# Fitting a minibinder to fucose mutarotase

A protein surface that mixes greasy and charged side chains poses a chemical problem: a binder must cover the former without stranding the latter away from water or a partner. Here the surface belongs to zebrafish fucose mutarotase, and the binder is a helical protein of 77 residues.

Target sequence: MVILKGIPSVLTPELLYVLAQMGHGDELVLADANFPTSSVCKCGPVEIRADGVRIPELLKAILKLFPLDTYDESAAVMDLVPSDLLKGLKVPIWDQYSELLKQAGSDGNMKPVERFAFYERAKKAFAVVATGETALYGNLIIKKGVIPPEEQC

Starting binder: NDEDDERILRMILYIAEYAEEFEERDPAYYREARREIDFFVRYVRRQGRGAEFARRLRRLARRHTPELREMLRELEQ

Predicted structure:
């Protein structure tokens, strides 16, 4: 990949192209290593491979360029199943996501979405990025917003 | 805790209200979701909270599906 000023090198040409193609309201899935990316992408989403990349690093890089939607549900995570909730399982990577979202101008909120509903939402996404993230419940959906007129070049 | 209870109740209602669609479209996922619900029902009953959760589910439900009726029956046993 050619190194560009202001563009993190983790953003491959293929990913940059997809981010640019997405319209207002389109969704991007950042999938952890356990997510059925290939099966979901057969339903329509563009499949992008980032197998050696962790989601916090990728998210940070994406958010330098990607405007988040300003309505409710601009970010979503896959909620824990009942057995994990009752065991008190914590998902510390969600704190990293929330902080990165705040740094990008969001309130940092992420809607927890039931597993089946998450898969159905992912099947309608513009693209799924398959990552090397090994954290359980590491999947994240973000929704593209608009760049305000005063910030457009 | 109460936030965890609310999240689980909403999950149960979502599955129960769309059970026919889930079972038809993704039988493997439906089976997994059913196992988690069965675990929750047993856990709540062992805590003596079955009747409480049955009342909350009845109050929140928009559709009274066969799956919901069976879950309510199990919760009240």
């Amino acid at each position: 990949m050619v190194i560009l000023k202001g563009i993190p090198s983790v953003l491959t040409p293929e990913l940059l192209y997809v981010l640019a193609q997405m319209g207002h309201g389109d969704e991007l899935v950042l999938a952890d290593a356990n997510f059925p990316t290939s099966s979901v992408c057969k339903c329509g989403p563009v499949e992008i491979r980032a197998d050696g990349v962790r989601i916090p690093e990728l998210l940070k890089a994406i958010l330098k360029l990607f405007p988040l939607d300003t309505y409710d549900e601009s970010a979503a995570v896959m909620d824990l199943v009942p057995s994990d909730l009752l065991k008190g399982l914590k998902v510390p990577i969600w704190d990293q996501y929330s902080e990165l979202l705040k740094q990008a101008g969001s309130d940092g909120n992420m809607k927890p979405v039931e597993r089946f509903a998450f898969y159905e939402r992912a099947k309608k996404a513009f693209a799924v990025v398959a990552t090397g993230e090994t954290a359980l419940y590491g999947n994240l959906i973000i929704k593209k917003g608009v760049i305000p007129p005063e910030e457009q070049c | 805790n109460d936030e965890d209870d609310e999240r689980i109740l909403r999950m149960i209602l979502y599955i129960a209200e769309y059970a026919e669609e889930f079972e038809e479209r993704d039988p493997a996922y439906y089976r997994e979701a059913r196992r988690e619900i069965d675990f929750f029902v047993r856990y709540v009953r062992r805590q003596g909270r079955g009747a409480e959760f049955a009342r909350r589910l009845r109050r929140l439900a928009r559709r009274h599906t066969p799956e919901l009726r069976e879950m309510l029956r199990e919760l009240e046993q």

All structures are computed, so every effect on binding is a prediction rather than a measurement. Each mutant is compared with the parent sequence, the best design so far, and replaces it only by scoring above it. Residues belong to the binder unless marked as the target's.

## 1. Positions 14, 25, 36 and 40

The starting binder has no reliable placement on the target. What follows from Y to V at position 14, R to H at 25, E to S at 36 and F to M at 40?

The mutant scores below the parent sequence. Its placement is also uncertain, so contacts cannot explain why.

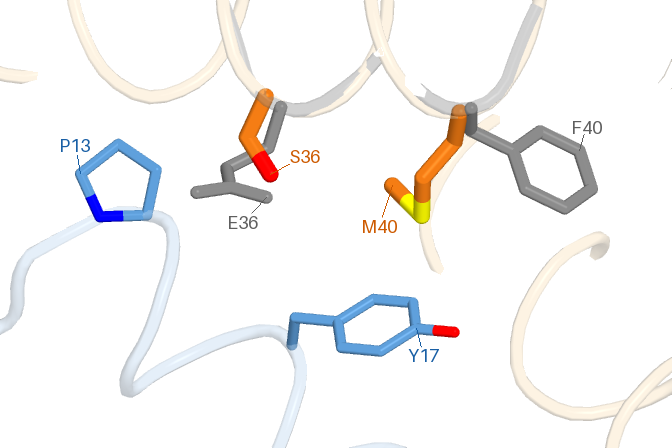
E to S at 36 and F to M at 40 near target P13 and Y17, with the old binder overlaid on the new pose (old side chains gray, new orange, target blue). In every panel, a dashed line is a polar contact in that particular model; the discussion ignores those that don't recur across predictions.

## 2. Position 22

F22, in helix 1, has no dependable contacts. What does F to Y at position 22 do?

Predicted binding is improved, and the mutation is kept. The binder now docks with Y22 against target F116 and E120, hydrogen bonding to the latter. The hydroxyl may help a bulky ring sit beside that acid.

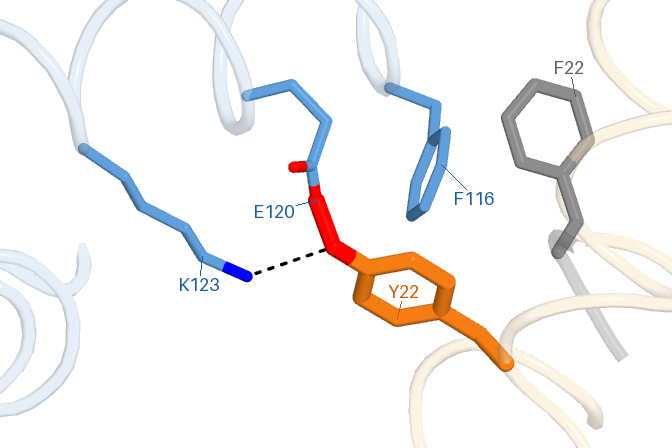
F to Y at 22, with target F116, E120 and K123.

## 3. Positions 11, 22, 36 and 39

M11 touches target V81, P82 and L85, and Y22 meets target F116 and E120. In helix 2, E36 hydrogen bonds to target S83, while F39 covers target S83 and L86. How does M to V at position 11 fare with Y to L at 22, E to F at 36 and F to V at 39?

It comes out far behind in the prediction, with no convincing docking. Several contacts are disturbed together, so no single mutation takes the blame.

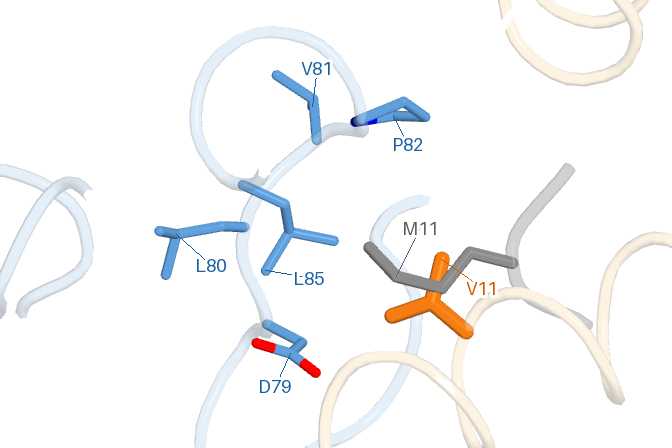
M to V at 11, with target V81, P82 and L85.

## 4. Position 18

Y18, in helix 1, rests on target F116. Does Y to W at position 18 matter?

Predicted binding is essentially unchanged, and Y18 stays. W18 makes no lasting contact, but D26 now meets target F116, perhaps compensating.

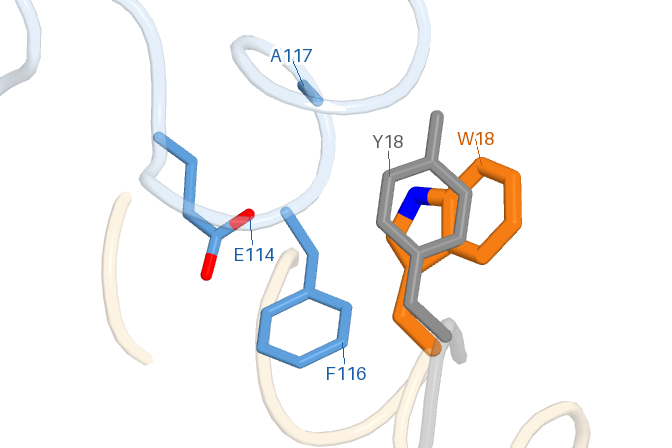
Y to W at 18, with target E114, F116 and A117.

## 5. Positions 14, 15, 43 and 70

Y14, I15 and Y43 touch target E114, P82 and L86 respectively, while E70 in helix 4 has no regular partner. What about Y to R at position 14, I to V at 15, Y to R at 43 and E to R at 70?

The mutant scores far below the parent sequence and cannot be placed reliably. Lost hydrophobic packing is a plausible cause, though no mutation is isolated.

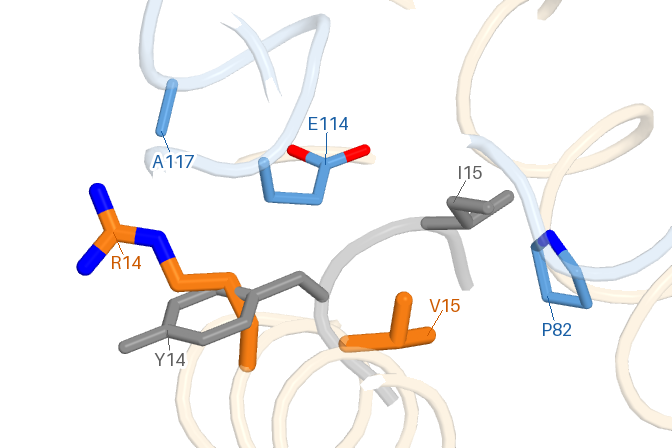
Y to R at 14 and I to V at 15, with target P82, E114 and A117.

## 6. Position 36

E36 lies against target V81 and P82 and hydrogen bonds to the backbone and side chain of target S83. What comes of E to Y at position 36?

Predicted binding is greatly reduced, and docking becomes uncertain. A large ring probably cannot reproduce the carboxylate's fit against this serine.

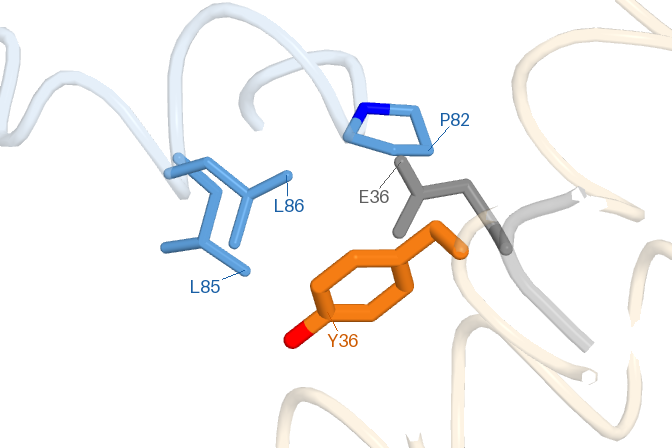
E to Y at 36, with target P82, L85 and L86, the old binder overlaid on the new pose.

## 7. Position 22

Y22 touches target F116 and hydrogen bonds to target E120. How does Y to W at position 22 compare?

It is inferior by the score. W22 reaches both residues but lacks the hydrogen bond, and contacts shift along helix 1. The larger ring may sit less comfortably beside the acid.

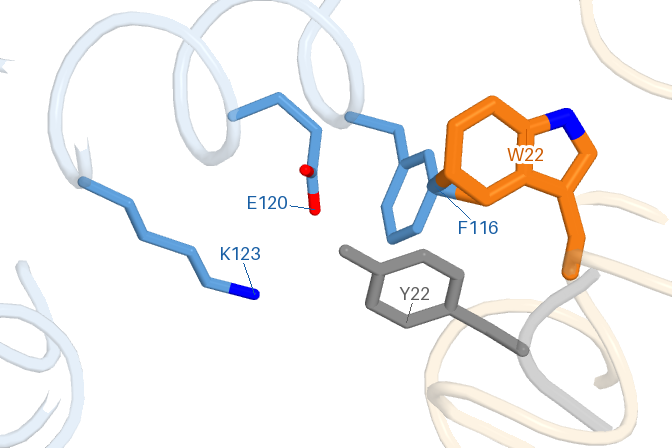
Y to W at 22, with target F116, E120 and K123.

## 8. Positions 18, 29, 39 and 44

Y18 and Y29 touch target F116, F39 covers target S83 and L86, and V44 has no stable contact. What happens with Y to R at position 18, Y to A at 29, F to R at 39 and V to L at 44?

The mutant comes out behind in the prediction. The binder shifts, A29 only grazes target R115, R39 only brushes target S83, and R18 and L44 hold no contact. Losing aromatic surface is a likely cost.

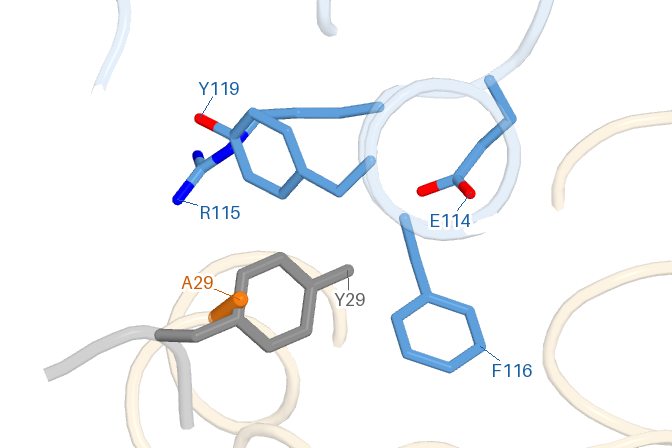
Y to A at 29, with target E114, R115, F116 and Y119.

## 9. Position 39

F39 lies across target S83 and L86. What does F to S at position 39 do alone?

It scores far below the parent sequence, leaving no trustworthy placement. Serine is presumably too small and polar to cover the target's leucine.

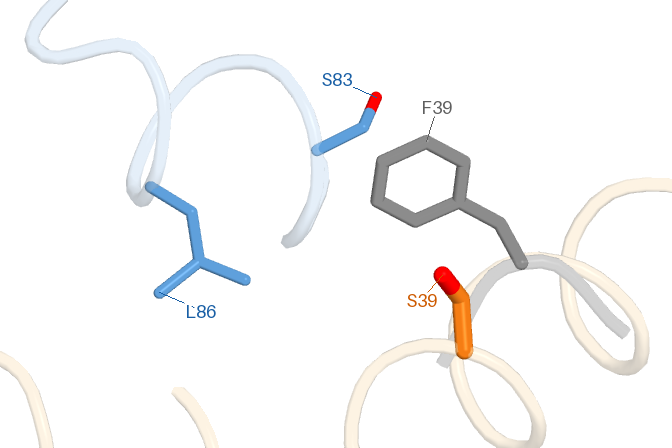
F to S at 39, with target S83 and L86.

## 10. Position 11

M11, in helix 1, reaches target V81, P82 and L85. What is the effect of M to S at position 11?

The mutant is superior by the score and becomes the parent sequence. S11 touches only target P82. Lost contacts do not explain a gain, but a smaller residue may let the helix settle more comfortably.

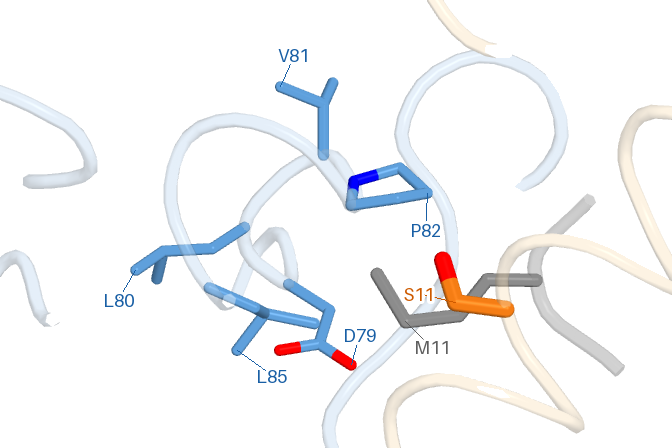
M to S at 11, with target V81, P82 and L85.

## 11. Position 8

I8, in helix 1, meets target L85 and L86. Does I to L at position 8 make a difference?

Predicted binding is about unchanged, so I8 stays. L8 touches target P82 and L86, apparently an even trade. R25 also comes near the like-charged target K123.

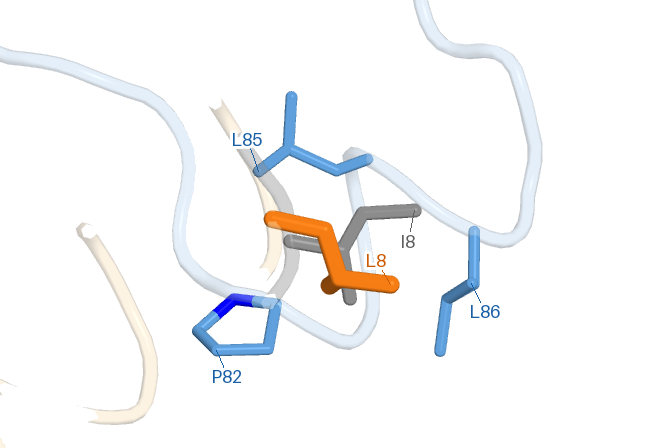
I to L at 8, with target P82, L85 and L86.

## 12. Positions 7, 8, 18 and 66

R7 forms a salt bridge with target D79 and touches target L85, while I8 meets target L85 and L86. Y18 and P66 currently have no consistent partners. What results from R to Y at position 7, I to L at 8, Y to T at 18 and P to R at 66?

The mutant comes out ahead in the prediction, and all four mutations carry forward. Y7 hydrogen bonds to target D79 and rests on target L85, while L8 spans target P82, L85 and L86. Better packing may contribute, but this comparison cannot divide the credit.

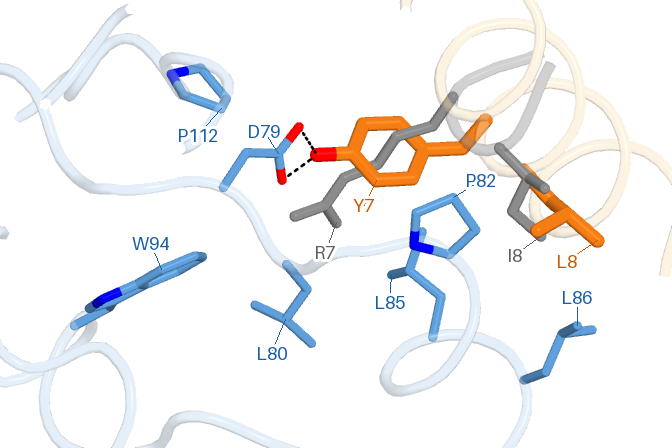
R to Y at 7 and I to L at 8, with target D79, P82, L85 and L86.

## 13. Position 7

Y7 engages target D79 and L85. What does the reversal, Y to R at position 7, show?

Predicted binding is reduced, although R7 restores the salt bridge and still touches target L85. Tyrosine thus contributes in this background, perhaps because its rigid ring combines packing and hydrogen bonding without taking a charge out of water.

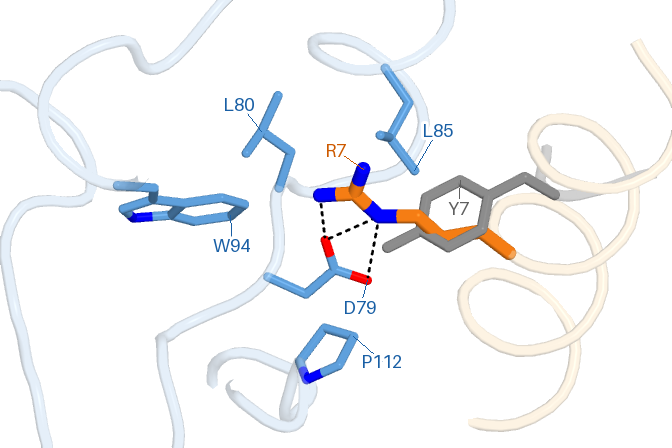
Y to R at 7, with target D79, L85 and P112.

## 14. Position 26

D26, in the loop after helix 1, touches target F116. How does D to I at position 26 fare?

It is far inferior by the score. I26 merely skims target K123, and Y22 also leaves target F116, though it regains its bond to target E120. Aspartate may support a loop shape that keeps the target's ring covered.

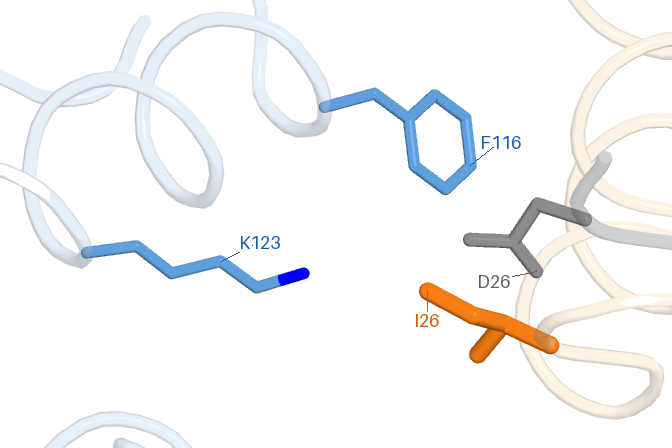
D to I at 26, with target F116 and K123.

## 15. Position 36

E36 contacts target V81, P82 and S83, hydrogen bonding to the serine. What follows from E to Q at position 36?

The mutant scores far below the parent sequence. Q36 keeps the hydrogen bonds, but E32 loses its salt bridge to target R115. Together with the tyrosine result, this suggests that the negative charge itself matters.

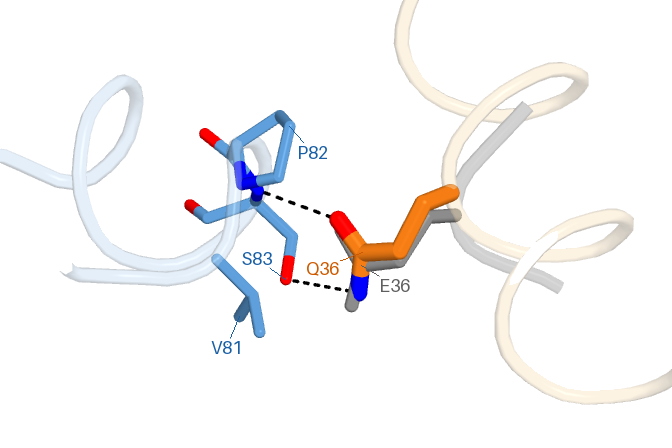
E to Q at 36, with target V81, P82 and S83.

## 16. Positions 14, 26, 29 and 32

Y14 touches target E114, D26 touches target F116, Y29 engages both, and E32 pairs with target R115. What about Y to K at position 14, D to L at 26, Y to W at 29 and E to K at 32?

Predicted binding is sharply reduced, with no dependable docking. Repulsion between K32 and target R115 could contribute, as could losing D26, but the effects are entangled.

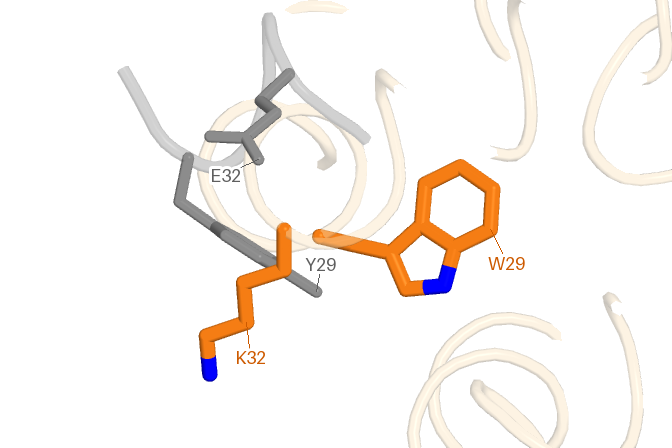
Y to W at 29 and E to K at 32, the old binder overlaid on the new pose.

## 17. Position 14

Y14, in helix 1, leans on target E114. What does Y to R at position 14 do alone?

The mutant scores about level, and Y14 stays. R14 only brushes target D79 and E114, apparently too loosely to profit from their opposite charge.

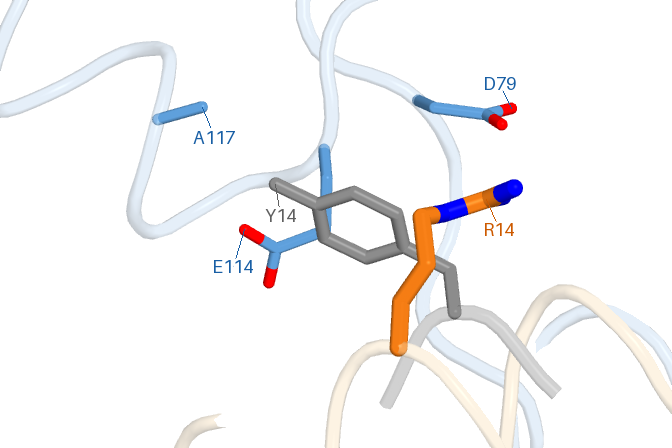
Y to R at 14, with target D79, E114 and A117.

## 18. Position 14

With Y14 still against target E114, how does Y to H at position 14 compare?

Predicted binding is practically unchanged, and the parent sequence stands. H14 keeps the contact and adds a hydrogen bond to target E114, which may simply replace one with water.

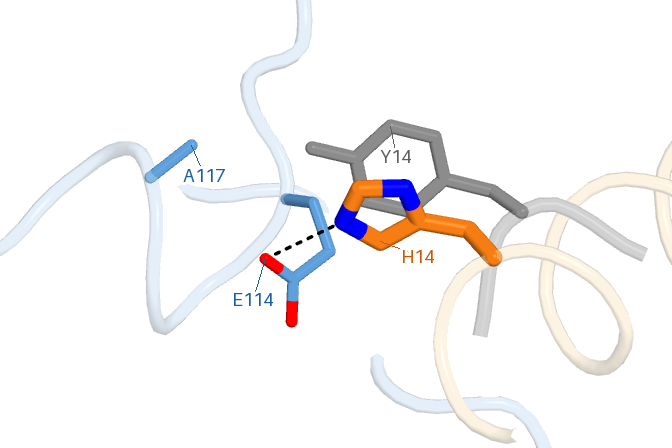
Y to H at 14, with target E114 and A117.

## 19. Position 22

In this parent sequence, Y22 touches only target F116. What comes of Y to V at position 22?

The two are about equal by the score, so Y22 remains. V22 still meets target F116, joined by R25. In this background, neither ring nor hydroxyl seems essential.

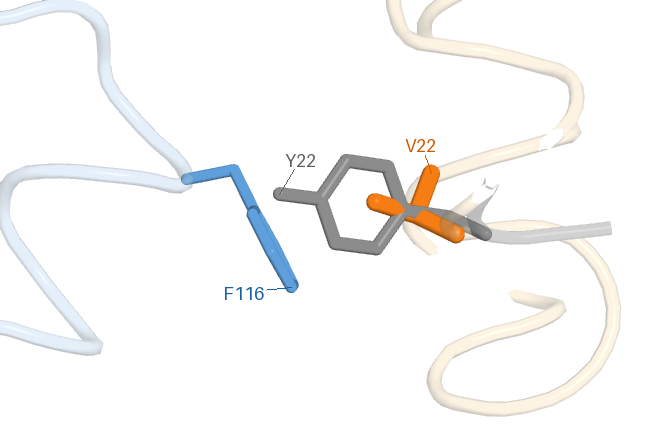
Y to V at 22, with target F116.

## What this target wants

The best design is mutant 12, which carries Y7, L8, S11, T18, Y22 and R66. It scores far above the start, and its interface is predicted with moderate confidence.

Final binder: NDEDDEYLLRSILYIAETAEEYEERDPAYYREARREIDFFVRYVRRQGRGAEFARRLRRLARRHTRELREMLRELEQ

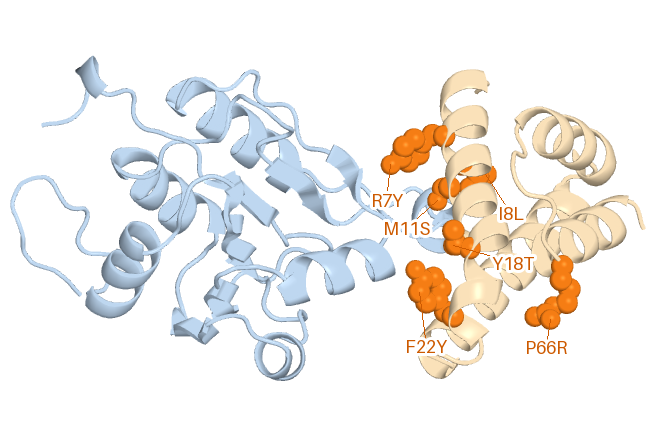
The final complex, with the target pale blue, the binder pale orange and side chains that differ from the start as orange spheres.

The predictions favor hydrophobic cover over target P82, L85 and L86, including F39 and either leucine or isoleucine at position 8. I12, I15 and Y43 also lie there, though none is tested alone. Alongside this patch, the predictions prefer tyrosine to arginine at 7, serine to methionine at 11 and, strongly, glutamate at 36 facing target S83.

Around target F116, they favor keeping D26 in the loop. Y29 hydrogen bonds to target E114 and E32 pairs with target R115, although their importance rests on combined mutations. Position 22 prefers tyrosine to phenylalanine or tryptophan in the earlier backgrounds and accepts valine in the final one. Positions 14 and 18 appear tolerant.

The changes to avoid, by these predictions, are removing the charge at 36, making 39 small and polar, and putting a greasy residue such as isoleucine at 26. An added salt bridge or hydrogen bond does not by itself ensure better predicted binding.